# Side-chain swaps in an antibody Fv against an Arm DNA-binding domain

A phenylalanine on one strand of the target sat amid the modelled binding site, ringed by antibody light-chain residues. The target was an Arm DNA-binding domain-containing protein from Pseudomonadota, and the binder was an Fv.

Target sequence: MLTDKACRQAKGVEKPYKLSDARGLYLYVTPTGFRSWRWKYRFAGKEKRLTFGPYPDITLAKAREQRDDAA

Starting design: VH: DVKLQESGGGSVKLGGSLKLSCVVSGFTFSDYHMSWVRQTPEKRLELVAVIRYNGKRIYYPDNVKGRFTISRDNAENTLYLQMSSLKSEDTALYYCARFNGGTIIIQYWGQGTSVTVSS VL: DIQLTQSPASLAVSLGQRATISCRASQSVLFDGIQMIHWYQHKPGQPPKLLIKYTKFLNSGVPARFSGSGSGTDFTLNIHPVEEEDTATYYCQHNYELPYTFGGGTKLEIK

Predicted complex (target, then binder):
């Protein structure tokens, strides 16, 4: 599971990457350092993805709330 | 407190050169992308250079590319802009600017240093 | 390059009323579901101040009378109620792709 510290300290590198939390929530990190919350879930047998907004404007706690409300 | 202090502005003739400096304090300089942004006499704001936190990537818009060089010294907490082949359109107030949290939103600006290019 | 067109170029608003400032992008600035438009306030003799991030998120310390919205390529900064200290030039900016460009500015005066 993610920590607030890990989210704060995530830096852009040459390729985008993700930091996984739980139950499909992850922080997406671009090469510029832009960070956004994404949620991966399944619907009708297909994998889907939603975006919950930018970090840190949407906090880890708020993103977890949005994941749980959407589930 | 975040502090950005520009210096090195002044008057210079067409085709001349000038080097701007920005000394920073109140944050870990090597964690932040930096830029120079200028305000023209017409009050337009223009990005003139961007440099990644680690110095590995640099961007210039076409109108200054080849004439301006941005650099940073992370050990000395100083950002630089070397300007050459100066044109009248380069007359502006030049701001040192810090992006936030290793991202690309400008959060802090210095007071600016004035550059006047005259014939 | 993405052009940001602000309107009006200037406006005068009575104390306590609503100021509405528009910014139109020449193309989409939507990345990952997020509109990459930011707003700055610039008072003469001071550096620009970040007001709003990602169209609608207030920067820390900015009063709630400032708000932002937008959809498609049309974005709006609202100030309500307008106060004396709001006399400034307001700029929108995108950071969707390089170069990060600014709108031409909108000068707000209190009449």
């Amino acid at each position: 599971m993610l920590t607030d510290k890990a989210c704060r300290q995530a830096k852009g590198v040459e390729k985008p990457y993700k930091l996984s939390d739980a139950r499909g929530l992850y922080l997406y990190v671009t090469p510029t350092g832009f960070r956004s919350w994404r949620w991966k879930y399944r619907f009708a047998g297909k994998e889907k993805r939603l975006t919950f907004g930018p970090y840190p404007d949407i906090t880890l706690a708020k993103a977890r709330e949005q994941r749980d409300d959407a589930a | 407190d975040v502090k950005l202090q520009e210096s090195g502005g002044g008057s210079v003739k067409l085709g001349g050169s000038l080097k701007l400096s920005c000394v920073v304090s109140g944050f870990t300089f090597s964690d932040y992308h930096m830029s120079w942004v200028r305000q023209t006499p017409e009050k337009r704001l223009e990005l003139v250079a961007v440099i990644r936190y680690n110095g590995k990537r640099i961007y210039y818009p076409d109108n200054v590319k080849g004439r301006f060089t941005i650099s940073r010294d992370n050990a000395e907490n100083t950002l630089y802009l070397q300007m050459s082949s100066l044109k009248s359109e380069d007359t502006a107030l030049y701001y040192c600017a810090r992006f936030n949290g290793g991202t690309i939103i400008i959060q802090y600006w210095g007071q600016g240093t004035s550059v006047t290019v005259s014939s | 390059d993405i052009q940001l067109t602000q309107s009006p170029a200037s406006l005068a608003v009575s104390l306590g009323q609503r100021a509405t400032i528009s910014c139109r992008a020449s193309q989409s600035v939507l990345f990952d579901g997020i509109q990459m438009i930011h707003w700055y306030q610039h008072k003469p003799g001071q550096p620009p101040k970040l007001l709003i991030k990602y169209t609608k998120f207030l920067n820390s310390g900015v009063p709630a009378r400032f708000s932002g919205s937008g959809s498609g390529t049309d974005f709006t900064l609202n100030i309500h109620p307008v106060e004396e200290e709001d006399t400034a030039t307001y700029y929108c900016q995108h950071n969707y792709e390089l170069p990060y460009t600014f709108g031409g500015g909108t000068k707000l005066e209190i009449k």

All structures and binding effects were evaluated by computation, not measured. Numbering ran sequentially along each chain.

That phenylalanine was target Phe34. The light chain covered it and extended to target Arg38 and Asp57, while the heavy chain faced target Lys11, Glu14, Thr32 and Arg35. Each step applied swaps to the baseline, the best design so far, which was initially the starting design.

## Step 1

Heavy-chain p.Gly102Thr replaced a glycine grazing target Gly33. Light-chain p.Ile34Leu and p.Tyr54Asp replaced residues resting on target Phe34 and Pro54.

Predicted binding deteriorated sharply versus the baseline. No reliable pose emerged. One possible cause was that the new aspartate removed an aromatic surface and put negative charge near target Asp57.

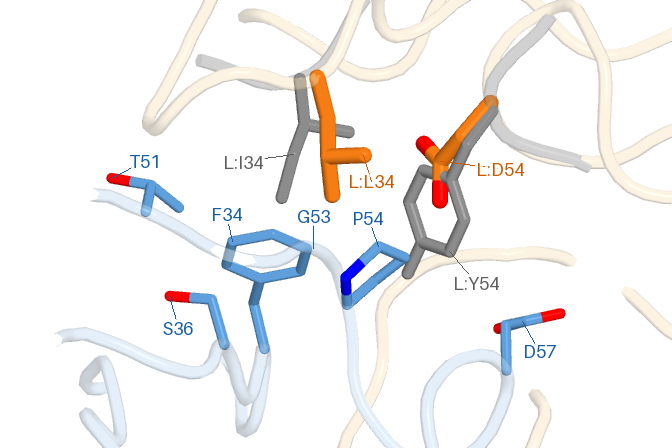
Light-chain p.Ile34Leu and p.Tyr54Asp overlaid on the baseline pose near target Phe34, Pro54 and Asp57, with old side chains gray, new ones orange and target residues blue. Throughout, dashed lines are the polar contacts of just the one model drawn; the text follows the consensus of the predictions, so the two can differ.

## Step 2

Heavy-chain p.Tyr53His and p.Gly102Asn came together. The tyrosine had lain against target Lys11 and hydrogen-bonded to the Gly12 backbone; the glycine had brushed target Gly33.

Modelled affinity stood below the baseline's. The asparagine bonded to the target Ala10 backbone and met Lys11, but the histidine held no lasting contact, and heavy-chain Gly101 lost its bond to target Arg35. The losses apparently outweighed the gains.

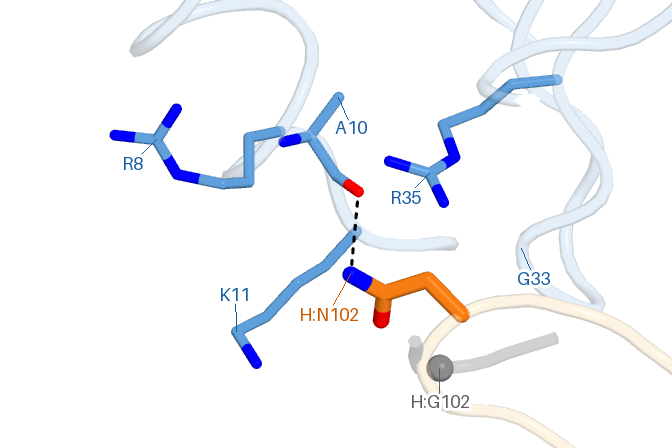
Heavy-chain p.Gly102Asn beside target Ala10, Lys11 and Arg35.

## Step 3

Heavy-chain p.Gly101Leu changed a residue whose backbone bonded to target Arg35, and heavy-chain p.Ile104Pro changed one leaning on target Thr32.

This variant was predicted to bind less tightly than the baseline. Its placement was uncertain, so contacts could not explain the drop. Both swaps restricted backbone freedom and may have reshaped CDR-H3.

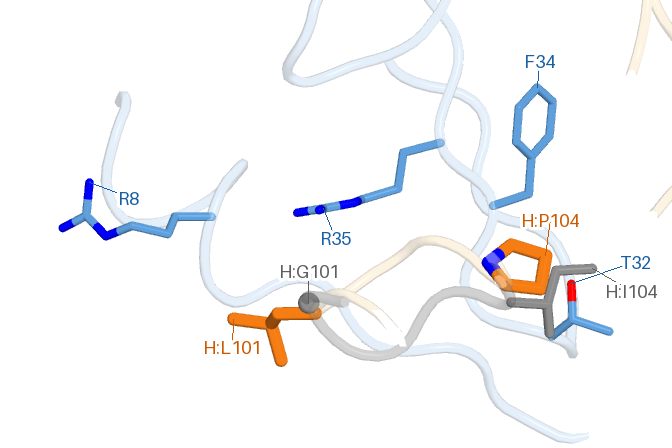
Heavy-chain p.Ile104Pro and p.Gly101Leu with target Arg8, Thr32, Phe34 and Arg35.

## Step 4

Heavy-chain p.Thr103Ile altered a residue skimming target Thr32, Gly33 and Arg35. Light-chain p.Asp32Asn altered one salt-bridged to target Arg38 and hydrogen-bonded to Ser36 and Thr51.

Against the baseline, computed binding was far weaker, with no dependable pose. Asparagine kept the aspartate's shape without its charge, making a lost salt bridge plausible, though neither swap was tested alone.

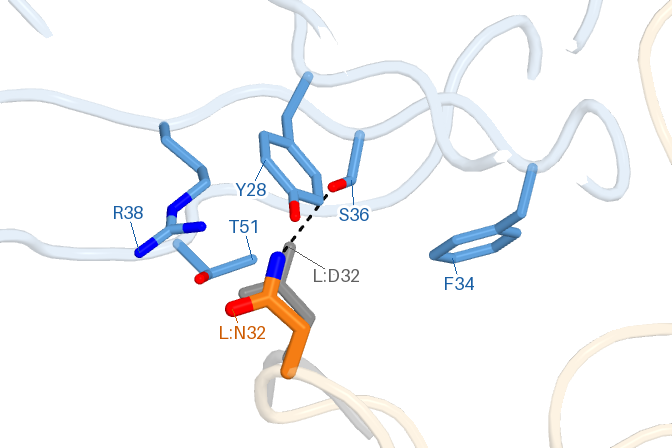
Light-chain p.Asp32Asn near target Ser36, Arg38 and Thr51.

## Step 5

The swaps were heavy-chain p.Asp31Glu, p.Thr103Ser and p.Ile104Pro. The aspartate had paired with target Lys11, while the threonine grazed target Thr32 and the isoleucine pressed against it.

Predicted binding held about steady, and the baseline stayed. The glutamate scarcely reached target Lys11, the serine remained peripheral, and the proline met target Thr32 and Phe34. Added packing perhaps offset the lost salt bridge.

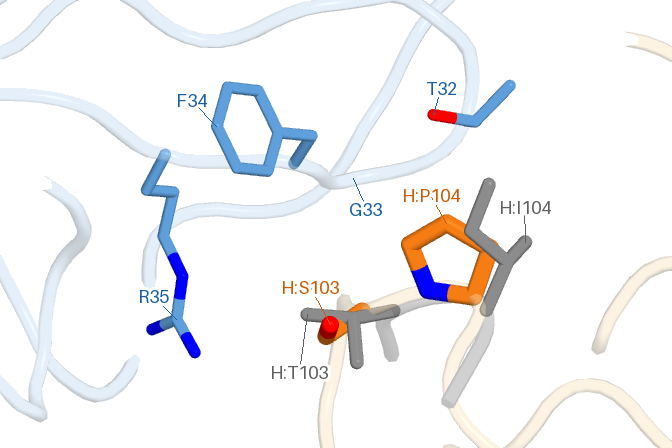
Heavy-chain p.Ile104Pro and p.Thr103Ser beside target Thr32, Gly33 and Phe34.

## Step 6

Heavy-chain p.Ser30Ala and p.Gly102Ile changed residues in faint contact with target Lys11 and Gly33, respectively. Light-chain p.Phe31Leu removed a ring lying on target Thr30 and Phe34.

Expected affinity stood far below the baseline's, and the complex could not be placed reliably. Lost aromatic packing or crowding by the branched isoleucine could have contributed.

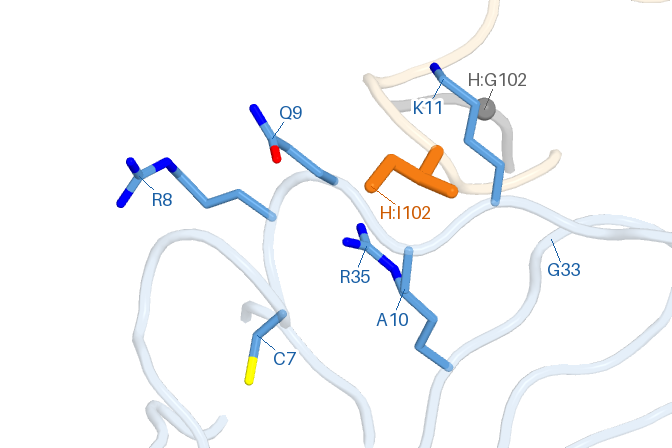
Heavy-chain p.Gly102Ile among target Arg8, Ala10, Lys11 and Gly33.

## Step 7

Heavy-chain p.Thr103Ser, at a marginal contact, accompanied light-chain p.Asp32Tyr and p.Lys53Tyr. The aspartate and lysine had formed salt bridges with target Arg38 and Asp57, respectively.

The variant was modelled to bind far less tightly than the baseline and had no trustworthy pose. Since the serine had been tolerated in step 5, removal of the charge pairs seemed the likelier cause.

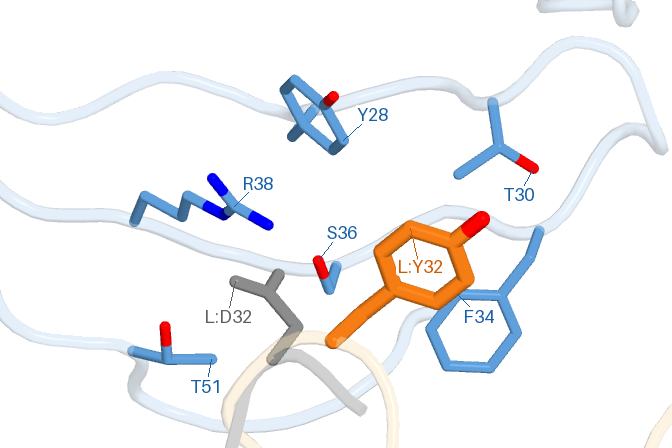
Light-chain p.Asp32Tyr with target Tyr28, Ser36 and Arg38.

## Step 8

Heavy-chain p.Tyr53Arg replaced the tyrosine at target Lys11 and Gly12. Light-chain p.Phe31Val and p.Tyr54Gln replaced rings that both touched target Phe34.

Compared with the baseline, predicted binding was much weaker. No clear pose formed. The swaps probably stripped cover from target Phe34, and the arginine may have been repelled by target Lys11.

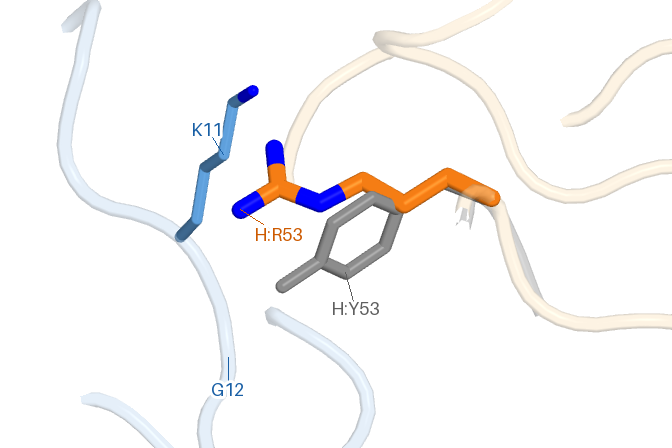
Heavy-chain p.Tyr53Arg overlaid on the baseline pose by target Lys11 and Gly12.

## Step 9

Heavy-chain p.Tyr53Phe, p.Gly101Pro and p.Gly102Ser were combined. The tyrosine had engaged target Lys11 and Gly12, the first glycine had bonded to target Arg35, and the second had skimmed target Gly33.

Computed binding deteriorated greatly versus the baseline, leaving the pose unresolved. Proline, rigid and lacking an amide hydrogen, may have distorted the loop beside target Arg35.

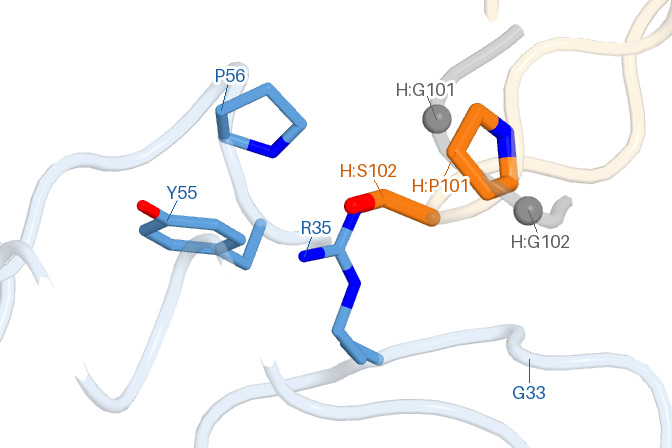
Heavy-chain p.Gly102Ser and p.Gly101Pro overlaid on the baseline pose near target Gly33 and Arg35.

## Step 10

Heavy-chain p.Arg52Met replaced a salt-bridge partner of target Glu14, and heavy-chain p.Ile104Pro a neighbor of target Thr32. Light-chain p.Ile34Val shortened a side chain covering target Phe34, Gly53 and Pso54's position in the adjoining loop, Pro54.

Predicted affinity stood far below the baseline's. Without a credible pose, the cause stayed unclear; the salt bridge may have been lost with nothing to compensate.

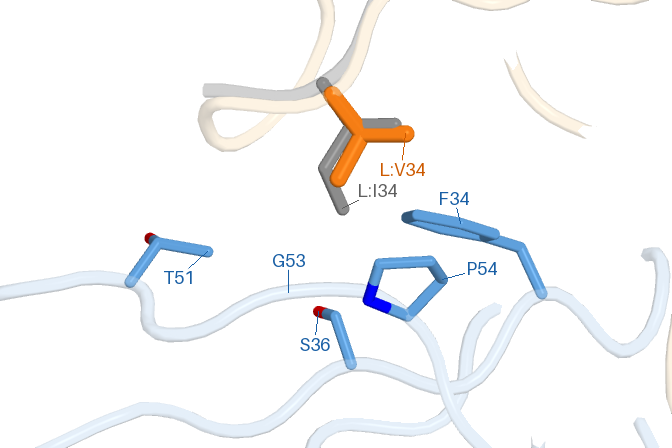
Light-chain p.Ile34Val near target Phe34, Gly53 and Pro54.

## Step 11

The swaps were heavy-chain p.Arg52Phe, p.Gly102Asn and p.Ile104Pro. In order, the old residues had paired with target Glu14, brushed target Gly33 and rested on target Thr32.

This variant was predicted to bind more tightly and became the baseline. The phenylalanine settled against target Thr32, the proline met target Thr32 and Phe34, and the asparagine bonded to the target Ala10 backbone while touching Lys11. Heavy-chain Thr103 gained a hydrogen bond to target Arg35 as heavy-chain Gly101 lost its own. Heavy-chain Arg57 also released target Glu14. Together, the new packing and hydrogen bonds apparently outweighed the lost salt bridges.

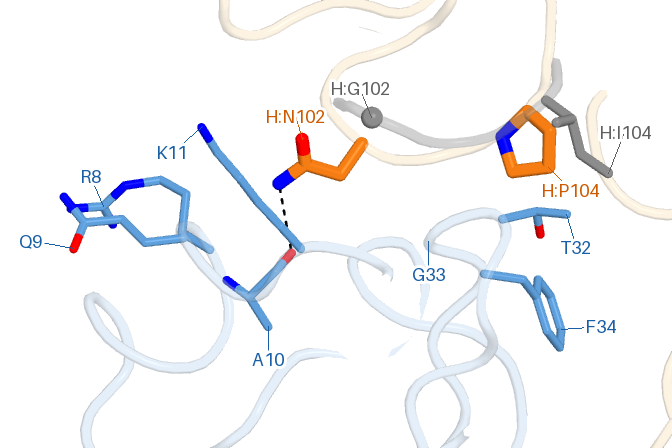
Heavy-chain p.Gly102Asn and p.Ile104Pro with target Ala10, Lys11, Thr32 and Phe34.

## Step 12

Heavy-chain p.His33Asn, p.Tyr53His and p.Gly101Leu followed. The old histidine had bonded to the target Thr32 backbone, the tyrosine had engaged target Lys11 and Gly12, and the glycine now lacked a stable contact.

Against the baseline, modelled binding was stronger, and all three swaps were carried forward. The leucine lay against target Arg8 and restored the backbone bond to Arg35. The new histidine stayed on target Lys11, while the new asparagine made no lasting contact. Heavy-chain Arg57 gained bonds to the backbones of target Gly12 and Pro31 and leaned on Val13.

These gains seemingly outweighed further losses: the salt bridge from heavy-chain Asp31 to target Lys11, and the bond from heavy-chain Asn102 to target Ala10. The histidine and leucine had appeared in the setbacks of steps 2 and 3, suggesting that their effects depended on their neighbors.

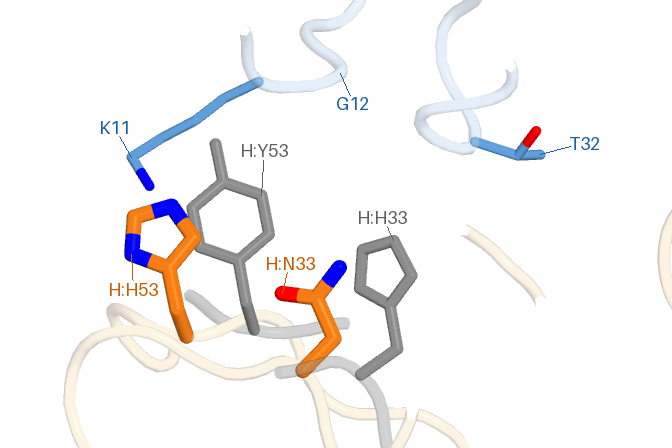
Heavy-chain p.Tyr53His and p.His33Asn beside target Lys11, Gly12 and Thr32.

## Step 13

Light-chain p.Asp32Ala truncated the residue engaging target Ser36, Arg38 and Thr51. Light-chain p.Tyr100Phe changed one just reaching target Thr32.

Predicted binding deteriorated versus the baseline. The alanine kept only the backbone bond to target Thr51, and the phenylalanine remained marginal. Heavy-chain Arg57 regained target Glu14 and light-chain Ile34 reached target Thr51, but these probably could not replace the carboxylate's interactions.

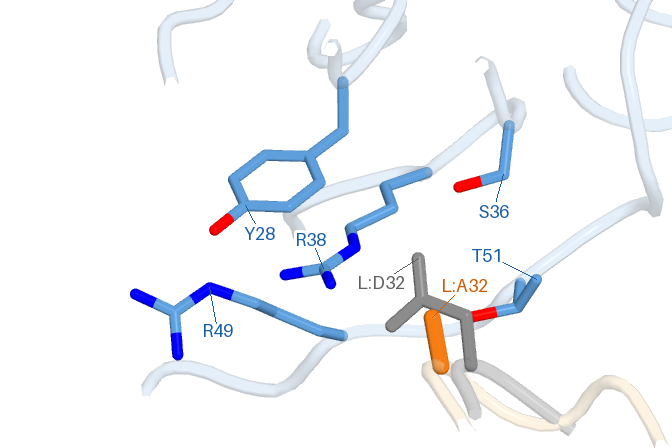
Light-chain p.Asp32Ala facing target Ser36, Arg38 and Thr51.

## Step 14

Heavy-chain p.Arg57Ser, p.Thr103Trp and p.Pro104Asn were applied. The arginine had held target Gly12, Val13 and Pro31, the threonine had bonded to target Arg35, and the proline had covered target Thr32 through Phe34.

Computed affinity stood far below the baseline's, with no settled pose. Serine's short reach, tryptophan's bulk and the loss of proline's packing were all possible causes.

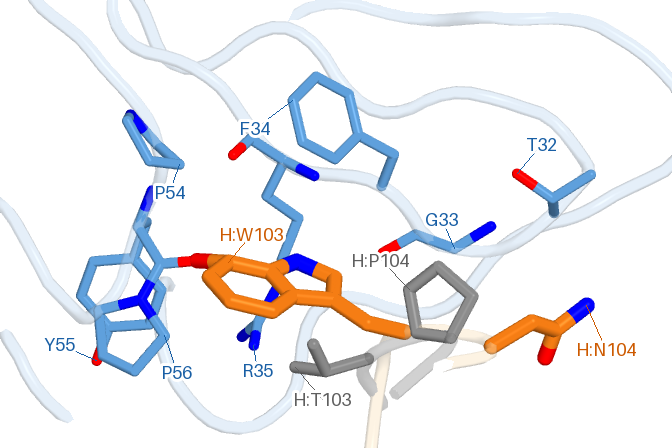
Heavy-chain p.Thr103Trp and p.Pro104Asn near target Thr32, Phe34 and Arg35.

## Step 15

Light-chain p.Ile34Asn and p.Met36Arg replaced nonpolar neighbors of target Phe34. The isoleucine had also touched target Gly53 and Pro54.

This variant was expected to bind far less tightly than the baseline, and its placement was unreliable. Burying an amide and a charge against a hydrophobic patch was probably costly.

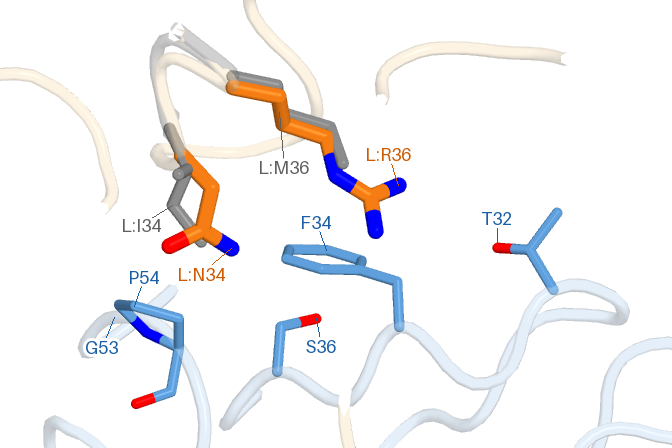
Light-chain p.Ile34Asn and p.Met36Arg overlaid on the baseline pose around target Phe34, Gly53 and Pro54.

## Step 16

Heavy-chain p.Arg57Glu changed the residue bonded to the backbones of target Gly12 and Pro31. Light-chain p.Gly33Arg and p.Tyr100Gln changed residues grazing target Thr51 and Thr32, respectively.

Relative to the baseline, predicted binding was far weaker, without a convincing pose. Glutamate's inability to donate hydrogen bonds to backbone carbonyls may have mattered, as may the added bulk in CDR-L1.

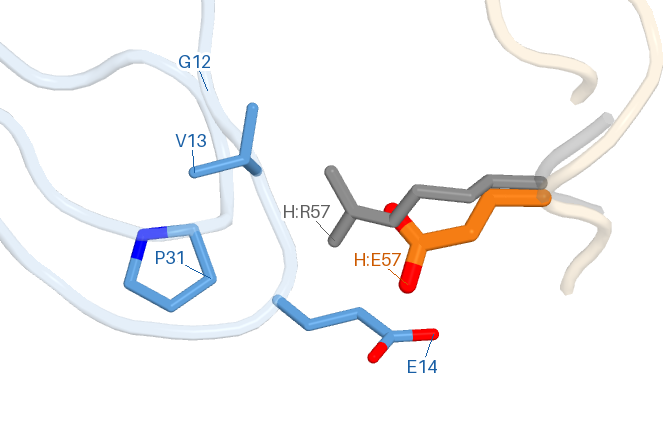
Heavy-chain p.Arg57Glu overlaid on the baseline pose beside target Gly12, Val13, Glu14 and Pro31.

## Step 17

Heavy-chain p.Thr103Ser trimmed a residue hydrogen-bonded to target Arg35. Light-chain p.Ile34Val trimmed one resting on target Phe34, Gly53 and Pro54.

Predicted binding improved over the baseline, and both swaps were kept. The valine retained the same partners, the serine only brushed the target, and heavy-chain Arg57 added packing against target Pro31. These contacts did not clearly explain the gain; smaller side chains may have allowed a closer fit.

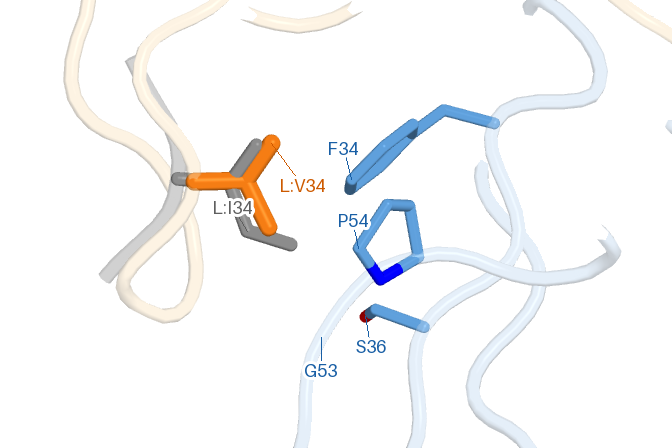
Light-chain p.Ile34Val against target Phe34, Gly53 and Pro54.

## The final design

The step 17 variant was the overall best, with predicted binding far stronger than at the start. It carried heavy-chain p.His33Asn, p.Arg52Phe, p.Tyr53His, p.Gly101Leu, p.Gly102Asn, p.Thr103Ser and p.Ile104Pro, plus light-chain p.Ile34Val, and its interface was modelled with confidence.

Final sequence: VH: DVKLQESGGGSVKLGGSLKLSCVVSGFTFSDYNMSWVRQTPEKRLELVAVIFHNGKRIYYPDNVKGRFTISRDNAENTLYLQMSSLKSEDTALYYCARFNLNSPIIQYWGQGTSVTVSS VL: DIQLTQSPASLAVSLGQRATISCRASQSVLFDGVQMIHWYQHKPGQPPKLLIKYTKFLNSGVPARFSGSGSGTDFTLNIHPVEEEDTATYYCQHNYELPYTFGGGTKLEIK

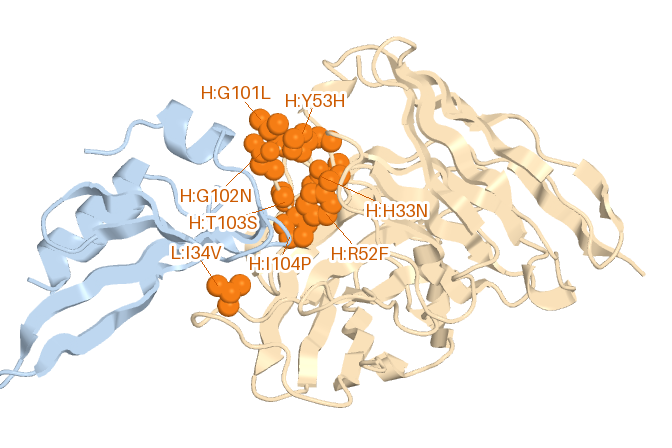
The whole final complex, with the target pale blue, the binder pale orange and side chains differing from the start as orange spheres.

## What the predictions favored

Because swaps always came in groups, these preferences remained inferences. Around target Phe34 and Pro54, the predictions favored a nonpolar cover: aromatic light-chain Phe31, Tyr54 and Phe57, with light-chain Val34 and Met36. They also favored keeping complementary charges, especially light-chain Asp32 at target Arg38 and Ser36 and, on thinner evidence, light-chain Lys53 at target Asp57.

On the heavy chain, they favored packing and hydrogen bonds involving backbone atoms, while salt bridges to target Lys11 and Glu14 appeared dispensable. Heavy-chain Arg57 supplied a long donor to target Gly12 and Pro31, and heavy-chain His53 a ring against target Lys11. In CDR-H3, heavy-chain Leu101 bonded through its backbone to target Arg35, heavy-chain Asn102 offered a compact amide to target Arg8 and Lys11, and heavy-chain Pro104 fitted against target Gly33 and Phe34. These CDR-H3 residues were favored as a set, since each also appeared in a variant predicted to be weaker.

The predictions argued against polar or charged replacements around target Phe34, removing the carboxylate facing target Arg38, and enlarging heavy-chain position 103.